A leucine on a strand of the YcgL domain-containing protein IDAT_07485 offers a binder two kinds of grip: a greasy side chain to lean on and a backbone available for hydrogen bonding. Around it, this target presents helices, proline-containing loops and acidic side chains. The binder here is a nanobody. Every structure and every effect on binding described below is computed, and none is measured.

Target sequence: MLCAVYRSPKRADTYLYMAHPADFSLLPETLAKSFGQPQKVMVIALNDERKLARLSIAELKQHLEDPGFYLQLPPQPENLLKKELAK

Starting nanobody: EVQLVESGGGLVQPGGSLRLSCAASGFLLDWLHMSWVRQAPGKGLEWIGRIYYKGKTDYNPSLKSLVTISRDNSKNTLYLQMNSLRAEDTATYYCATNPPGGSGKINADYWGQGTTVTVSS

Predicted starting complex, target first:
Amino acid sequence: MLCAVYRSPKRADTYLYMAHPADFSLLPETLAKSFGQPQKVMVIALNDERKLARLSIAELKQHLEDPGFYLQLPPQPENLLKKELAK
Amino acid sequence: EVQLVESGGGLVQPGGSLRLSCAASGFLLDWLHMSWVRQAPGKGLEWIGRIYYKGKTDYNPSLKSLVTISRDNSKNTLYLQMNSLRAEDTATYYCATNPPGGSGKINADYWGQGTTVTVSS
Repeated sequence: MLCAVYRSPKRADTYLYMAHPADFSLLPETLAKSFGQPQKVMVIALNDERKLARLSIAELKQHLEDPGFYLQLPPQPENLLKKELAK
Repeated sequence: EVQLVESGGGLVQPGGSLRLSCAASGFLLDWLHMSWVRQAPGKGLEWIGRIYYKGKTDYNPSLKSLVTISRDNSKNTLYLQMNSLRAEDTATYYCATNPPGGSGKINADYWGQGTTVTVSS
């Protein structure tokens, strides 16, 4: 499975992951306007061995199935996911 | 910056009702799926339900008759209405954003700090 990664020209540290080739009609209009013109950064192959900074490949694939895109916003400083993972 | 702030928790008697709020900033609620998750003292996280970015809702079957998720996009605020509260509903309640689709999935990118609900006589 191929995934295209786009950077926002309007929002710092904001990325959009979509199945390649991308169907931007999947985006809500308010999101598309806020994101601006997508700047393609790369196309990556999604395999179980690839590591991503914020989520697993399996989790990314789930977003690409529903809602059809993964919007990555700037990270939270401290978060409850870290607390959950410590269990 | 993404921020989620839960409010509306407190002490309530068994059989009572309570509405929790989750104020969001840094994104609009119609961009992403949103979920409610709770954690009772000494227990793991329990998924309550999800509102899909287009507005459809999905609930934990064991809680479906007791809870309702809604949102007000003009206030960028997510709500959890809880009815017929029991002692076992005592928990910290969290809203979370950007989970994947699908029932029962508790993983999400961004979490609030939580609001505590105590159900006690």

Residues are numbered sequentially along each chain, without an antibody numbering scheme. The leucine is target L71. At the start, binder W31 and L32, in the first binding loop (CDR1), rest against it, while N98 in CDR3 hydrogen-bonds to its backbone. Each round applies script-chosen mutations to the parent sequence, meaning the best nanobody so far.

Round 1 makes L32Y, Y52L and Y53F, a combination predicted to be harmless but no better, so the parent sequence stays. Binder Y32 reaches target L73 and hydrogen-bonds to the L71 backbone, but binder N98 loses its own bond there, perhaps an even trade. F53 covers target P28 and P67 as the tyrosine did, and position 52 had little contact to lose.

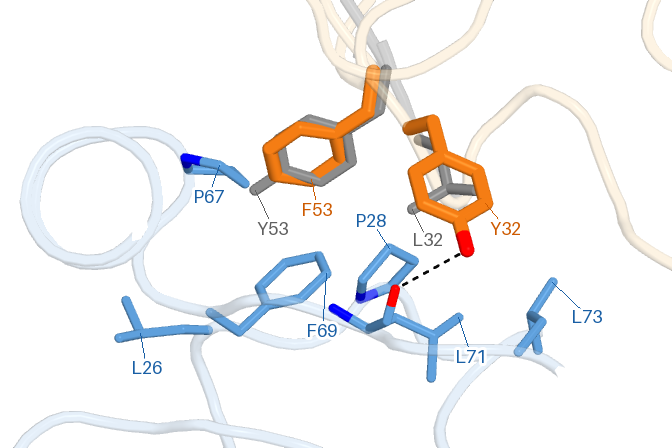
Y53F and L32Y, with old side chains in gray, new ones in orange, and target residues including P28, P67, L71 and L73 in blue. Dashes in these pictures mark polar contacts in a single prediction; the text goes by what most predictions agree on, which may be fewer bonds.

Round 2 makes L32F, P100R and K105E, and computed binding goes up. Binder F32 spans target L71 and L73, where leucine met only L71. R100 exchanges the proline's contacts with target Q62 and H63 for a salt bridge to E59 and a hydrogen bond to the backbone of target R54. E105 has no lasting partner. Wider hydrophobic cover and charge pairing may both contribute, and all three mutations carry forward.

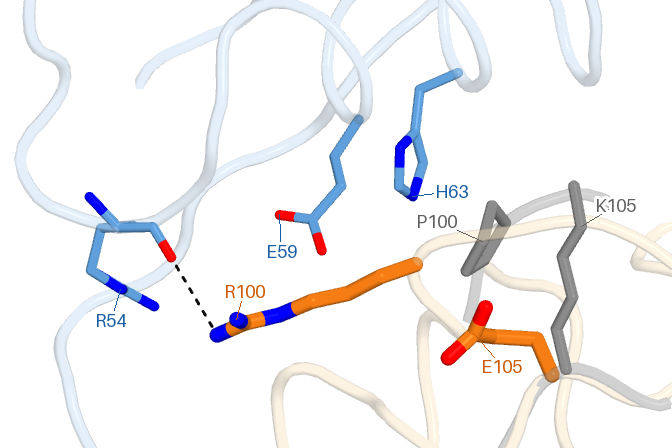
P100R and K105E near target R54, E59 and H63, with the old binder laid onto the new pose.

Round 3, with D30S, K54R and K56R, is predicted to be harmful and is discarded. Serine loses the aspartate's hydrogen bond to target T30, and binder H33 loses its bond to target D66. Neither arginine finds a firm partner, so the losses appear to go uncompensated.

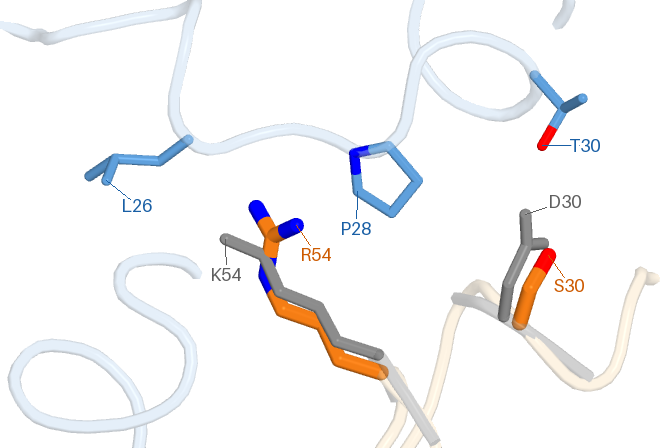
D30S and K54R beside target L26, P28 and T30.

In round 4, F32M, Y53H and Y110F send computed binding sharply down, leaving the parent sequence in place. Binder M32 lets go of target L71, and H53 of target P28 and F69. F110 still packs but, lacking a hydroxyl, forfeits hydrogen bonds to target R54 and the L73 backbone. Binder E105 also approaches the like-charged target E59. Any of these could contribute.

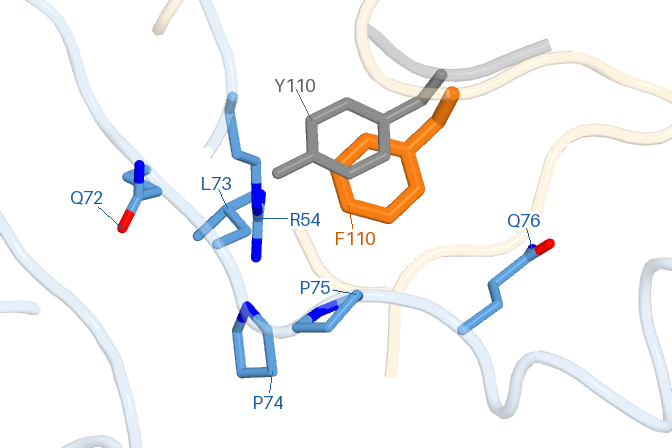
Y110F among target R54 and Q72 through Q76.

Round 5 combines D30S, H33A, N98W and R100Q and is predicted to be very harmful. The parent residues hydrogen-bond to target T30, D66, H63 and R54, respectively, whereas their replacements at most graze the target. Neutral glutamine also cannot keep the salt bridge to target E59. The set is dropped.

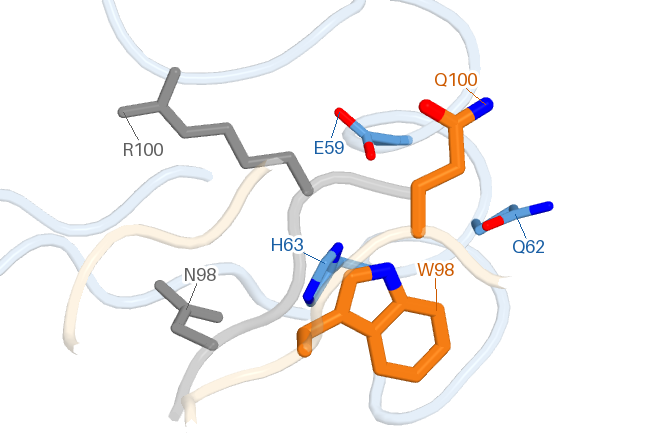
R100Q and N98W near target E59, Q62 and H63, with the old binder overlaid on the new pose.

With L28F, Y53A, K54R and K56R in round 6, computed binding goes up. The nanobody shifts. Its R54 forms a salt bridge with target D66 and bonds to the P67 backbone, while R56 only brushes D66. A53 retains just target P67, and F28 rests on target T30 as leucine did. Binder D30 and W31 settle against target P28, although H33 and Y110 give up earlier hydrogen bonds.

The same arginines made little contact in round 3, so shrinking residue 53 may let CDR2 move in, though no variant isolates that effect. All four mutations join the parent sequence.

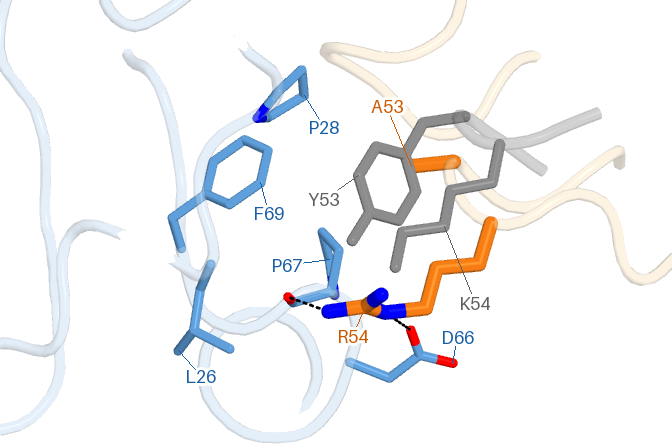
Y53A and K54R with target L26, P28, D66, P67 and F69.

Round 7 brings H33Y, R54K and N107T, and computed binding holds about level, so none is kept. Binder Y33 preserves a bond to the target D66 backbone and adds one to that of Q62, possibly offsetting the salt bridge and hydrogen bond lost at binder position 54. Residue 107 stays out of steady contact.

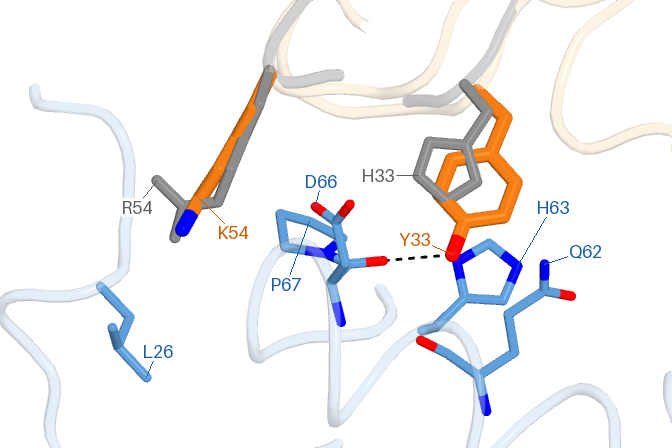
H33Y and R54K near target Q62, H63, D66 and P67.

Round 8 tries W31Y, H33P and R100P, which together are predicted to be very harmful and are rejected. No reliable binding arrangement emerges, so only the old contacts offer clues. Binder W31 nestles among target R11, P28, T30, L31, S34 and L71, a surface tyrosine may cover poorly. The prolines remove hydrogen-bonding side chains and may distort their loops.

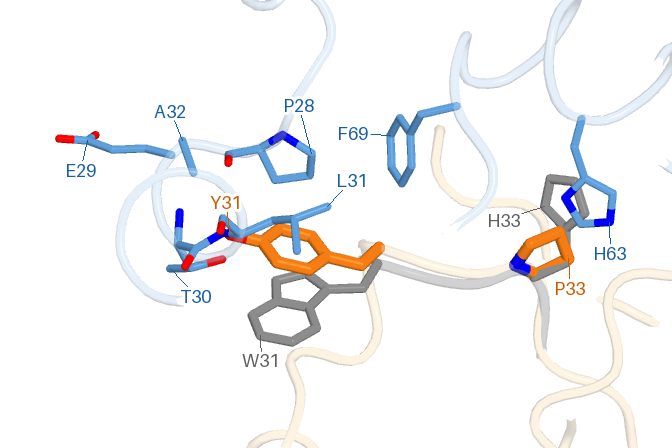
W31Y and H33P laid onto the parent's pose, near target P28, T30, L31 and H63.

Round 9 makes F32P, N98S and Y110D; computed binding goes far down and the parent sequence stands. This variant cannot be placed with confidence either. Binder F32 and Y110 both covered target L73, and N98 lay against target H63, so stripping aromatic rings from a hydrophobic patch is a plausible cause.

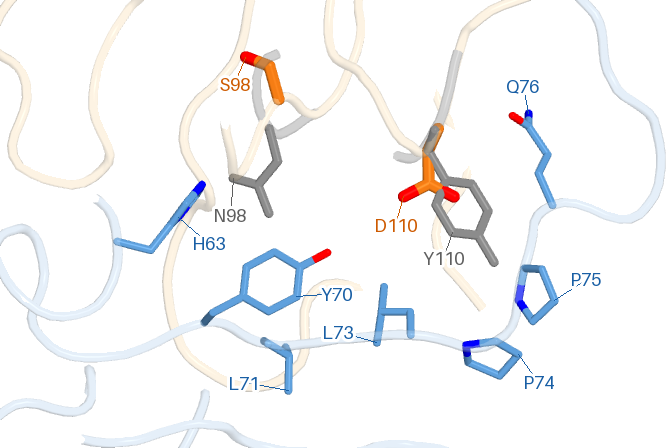
Y110D and N98S on the parent's pose, beside target H63, L71, L73 and Q76.

Round 10, comprising D30N, R56Y and N98S, is predicted to be strongly harmful and is set aside. Binder N30 only skims target P28, S98 leaves target H63, and H33 slips off target P67. Y56 removes a positive charge near target D66. These modest changes do not fully explain so large a drop.

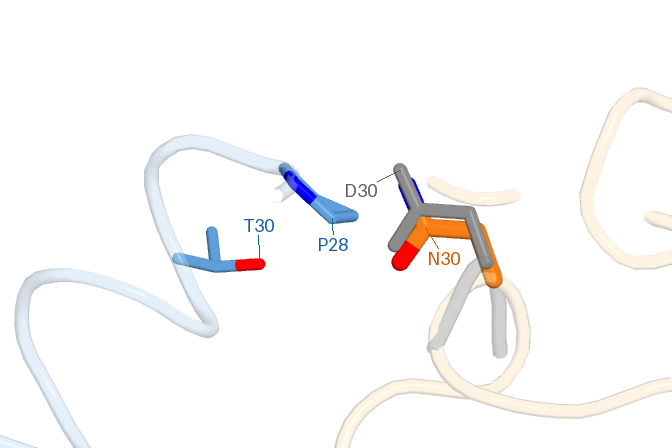
D30N next to target P28 and T30.

After D30W, N98L and N107L in round 11, computed binding goes steeply down, and the set is discarded. Binder W30 hydrogen-bonds to target T30 and D109 pairs with target R54, but L98 sits loosely and L107 remains unengaged. Binder W31, H33 and R100 lose their packing against target R11, P67 and L55, respectively. Local gains seem to come at their neighbors' expense.

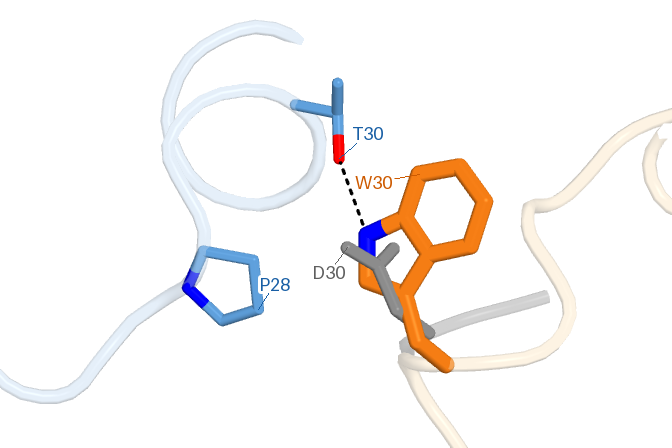
D30W next to target P28 and T30.

Round 12 introduces R54G, N98H and R100P, a set predicted to be very harmful and not retained. Glycine abandons target D66 and P67, and H98 hardly reaches target H63. P100 touches target E59 and H63 but loses the bond to the backbone of target R54. The nanobody shifts, perhaps because both arginines helped position it.

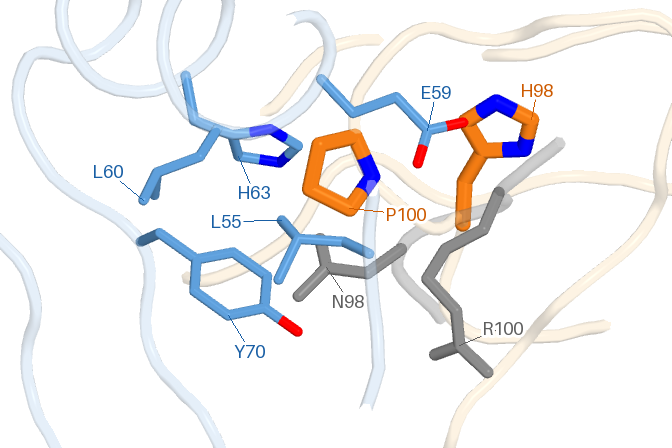
R100P and N98H near target L55, E59 and H63, with the old binder laid onto the new pose.

In round 13, F28S, W31Q, I106Y and Y110L take computed binding far down, and the parent sequence remains. The model finds no dependable complex. Binder I106 had no steady contact, but the three lost rings covered target T30, L71, L73 and their surroundings, which smaller side chains probably cannot match.

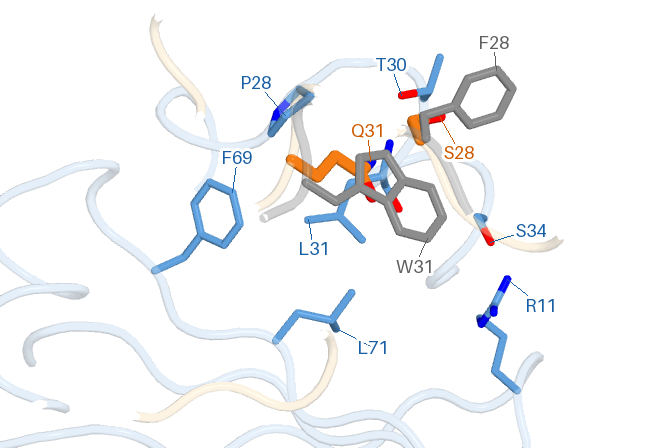
W31Q and F28S on the parent's pose, among target R11, T30, L31, S34 and L71.

Round 14 tests R54Y, I106L and Y110I, is predicted to be severely harmful, and is dropped. The variant's placement is too uncertain to read contacts from. Tyrosine cannot form the old salt bridge to target D66, nor can isoleucine's side chain bond to the target P74 backbone, and either loss could matter.

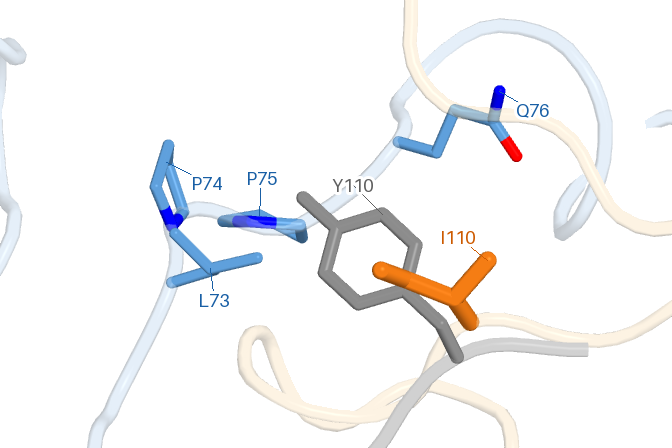
Y110I beside target L73, P74, P75 and Q76.

Round 15 tests Y52T, P99V and N107R, is predicted to be helpful, and supplies the new parent sequence. Where asparagine had no partner, binder R107 forms a salt bridge with target E59, and R100 regains its own bridge to that glutamate. Binder R54 trades its bridge with target D66 for a bond to the L26 backbone. Charge pairing is an attractive explanation, but T52 and V99, though not in steady contact, might also help by shaping the loops.

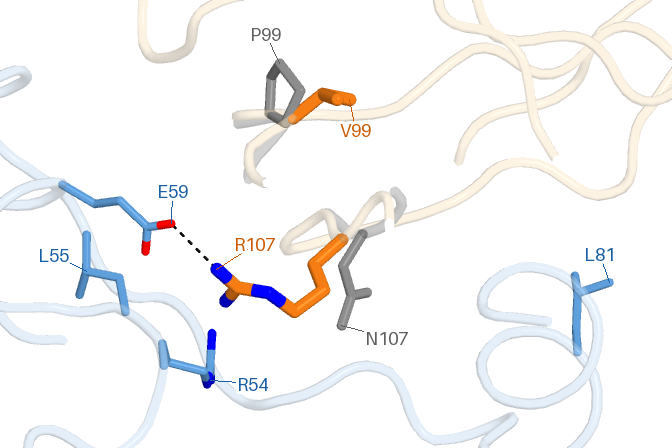
N107R and P99V with target R54, L55, E59 and L81.

Round 16 makes H33Y, R100L, E105V and A108L, and computed binding goes sharply down, so the parent sequence stays. Binder L100 still lies against target L55 and E59, but without arginine's salt bridge or hydrogen bond. The nanobody shifts, parting its W31 from target R11 and its N98 from target H63. Y33 makes contacts much like those tolerated in round 7, and V105 and L108 make no steady ones, so R100L is the likeliest cause, though unproven.

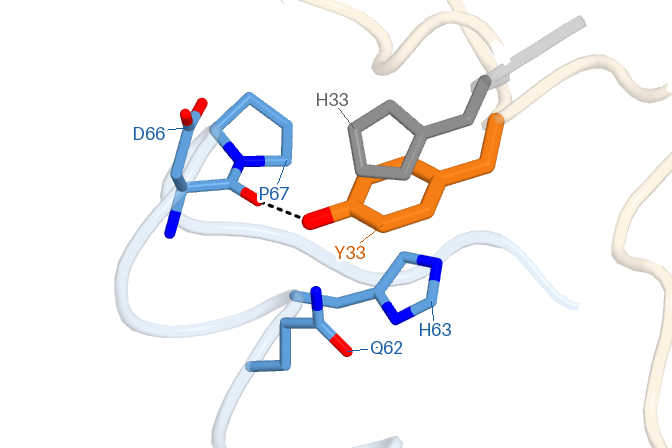
H33Y near target Q62, H63, D66 and P67.

The best design overall comes from round 15 and carries L28F, L32F, Y52T, Y53A, K54R, K56R, P99V, P100R, K105E and N107R. Its predicted binding is far better than the starting nanobody's, and its interface is modelled with confidence.

Final nanobody: EVQLVESGGGLVQPGGSLRLSCAASGFFLDWFHMSWVRQAPGKGLEWIGRITARGRTDYNPSLKSLVTISRDNSKNTLYLQMNSLRAEDTATYYCATNVRGGSGEIRADYWGQGTTVTVSS

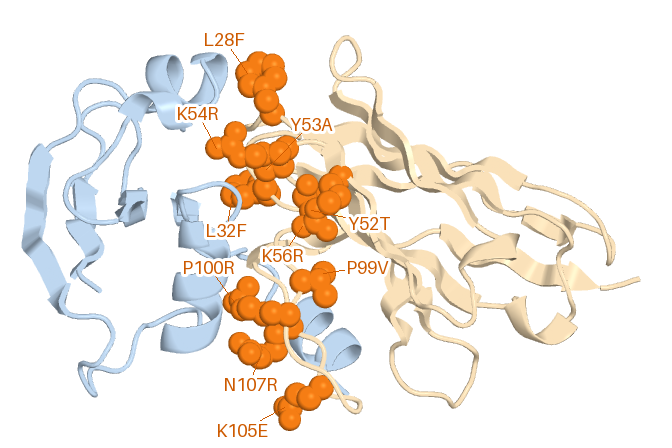
The whole final complex, with the target pale blue, the binder pale orange, and side chains that differ from the start as orange spheres.

The predictions favor aromatic cover for this target's hydrophobic surface: binder W31 between target T30, L31 and L71, F28 on target T30, F32 across target L71 and L73, and Y110 along target L73 and Q76. They also favor arginines facing the acidic residues, with binder R100 and R107 at target E59 and binder R56 at target D66. Binder R54, beside a small A53, bonds to the target backbone at L26 and P67. Polar binder residues complete the fit, with D30 at target P28, H33 at D66, N98 at H63 and D109 at Y70.

Because the mutations came in groups, the cautions apply to combinations. Sets placing tyrosine at binder position 32 or 33 can be tolerated, but the predictions disfavor every tested set that replaces D30, W31, N98, R100 or Y110, or that takes the ring away from F32. They argue against giving up those aromatic and polar side chains, even for a residue that gains a contact of its own.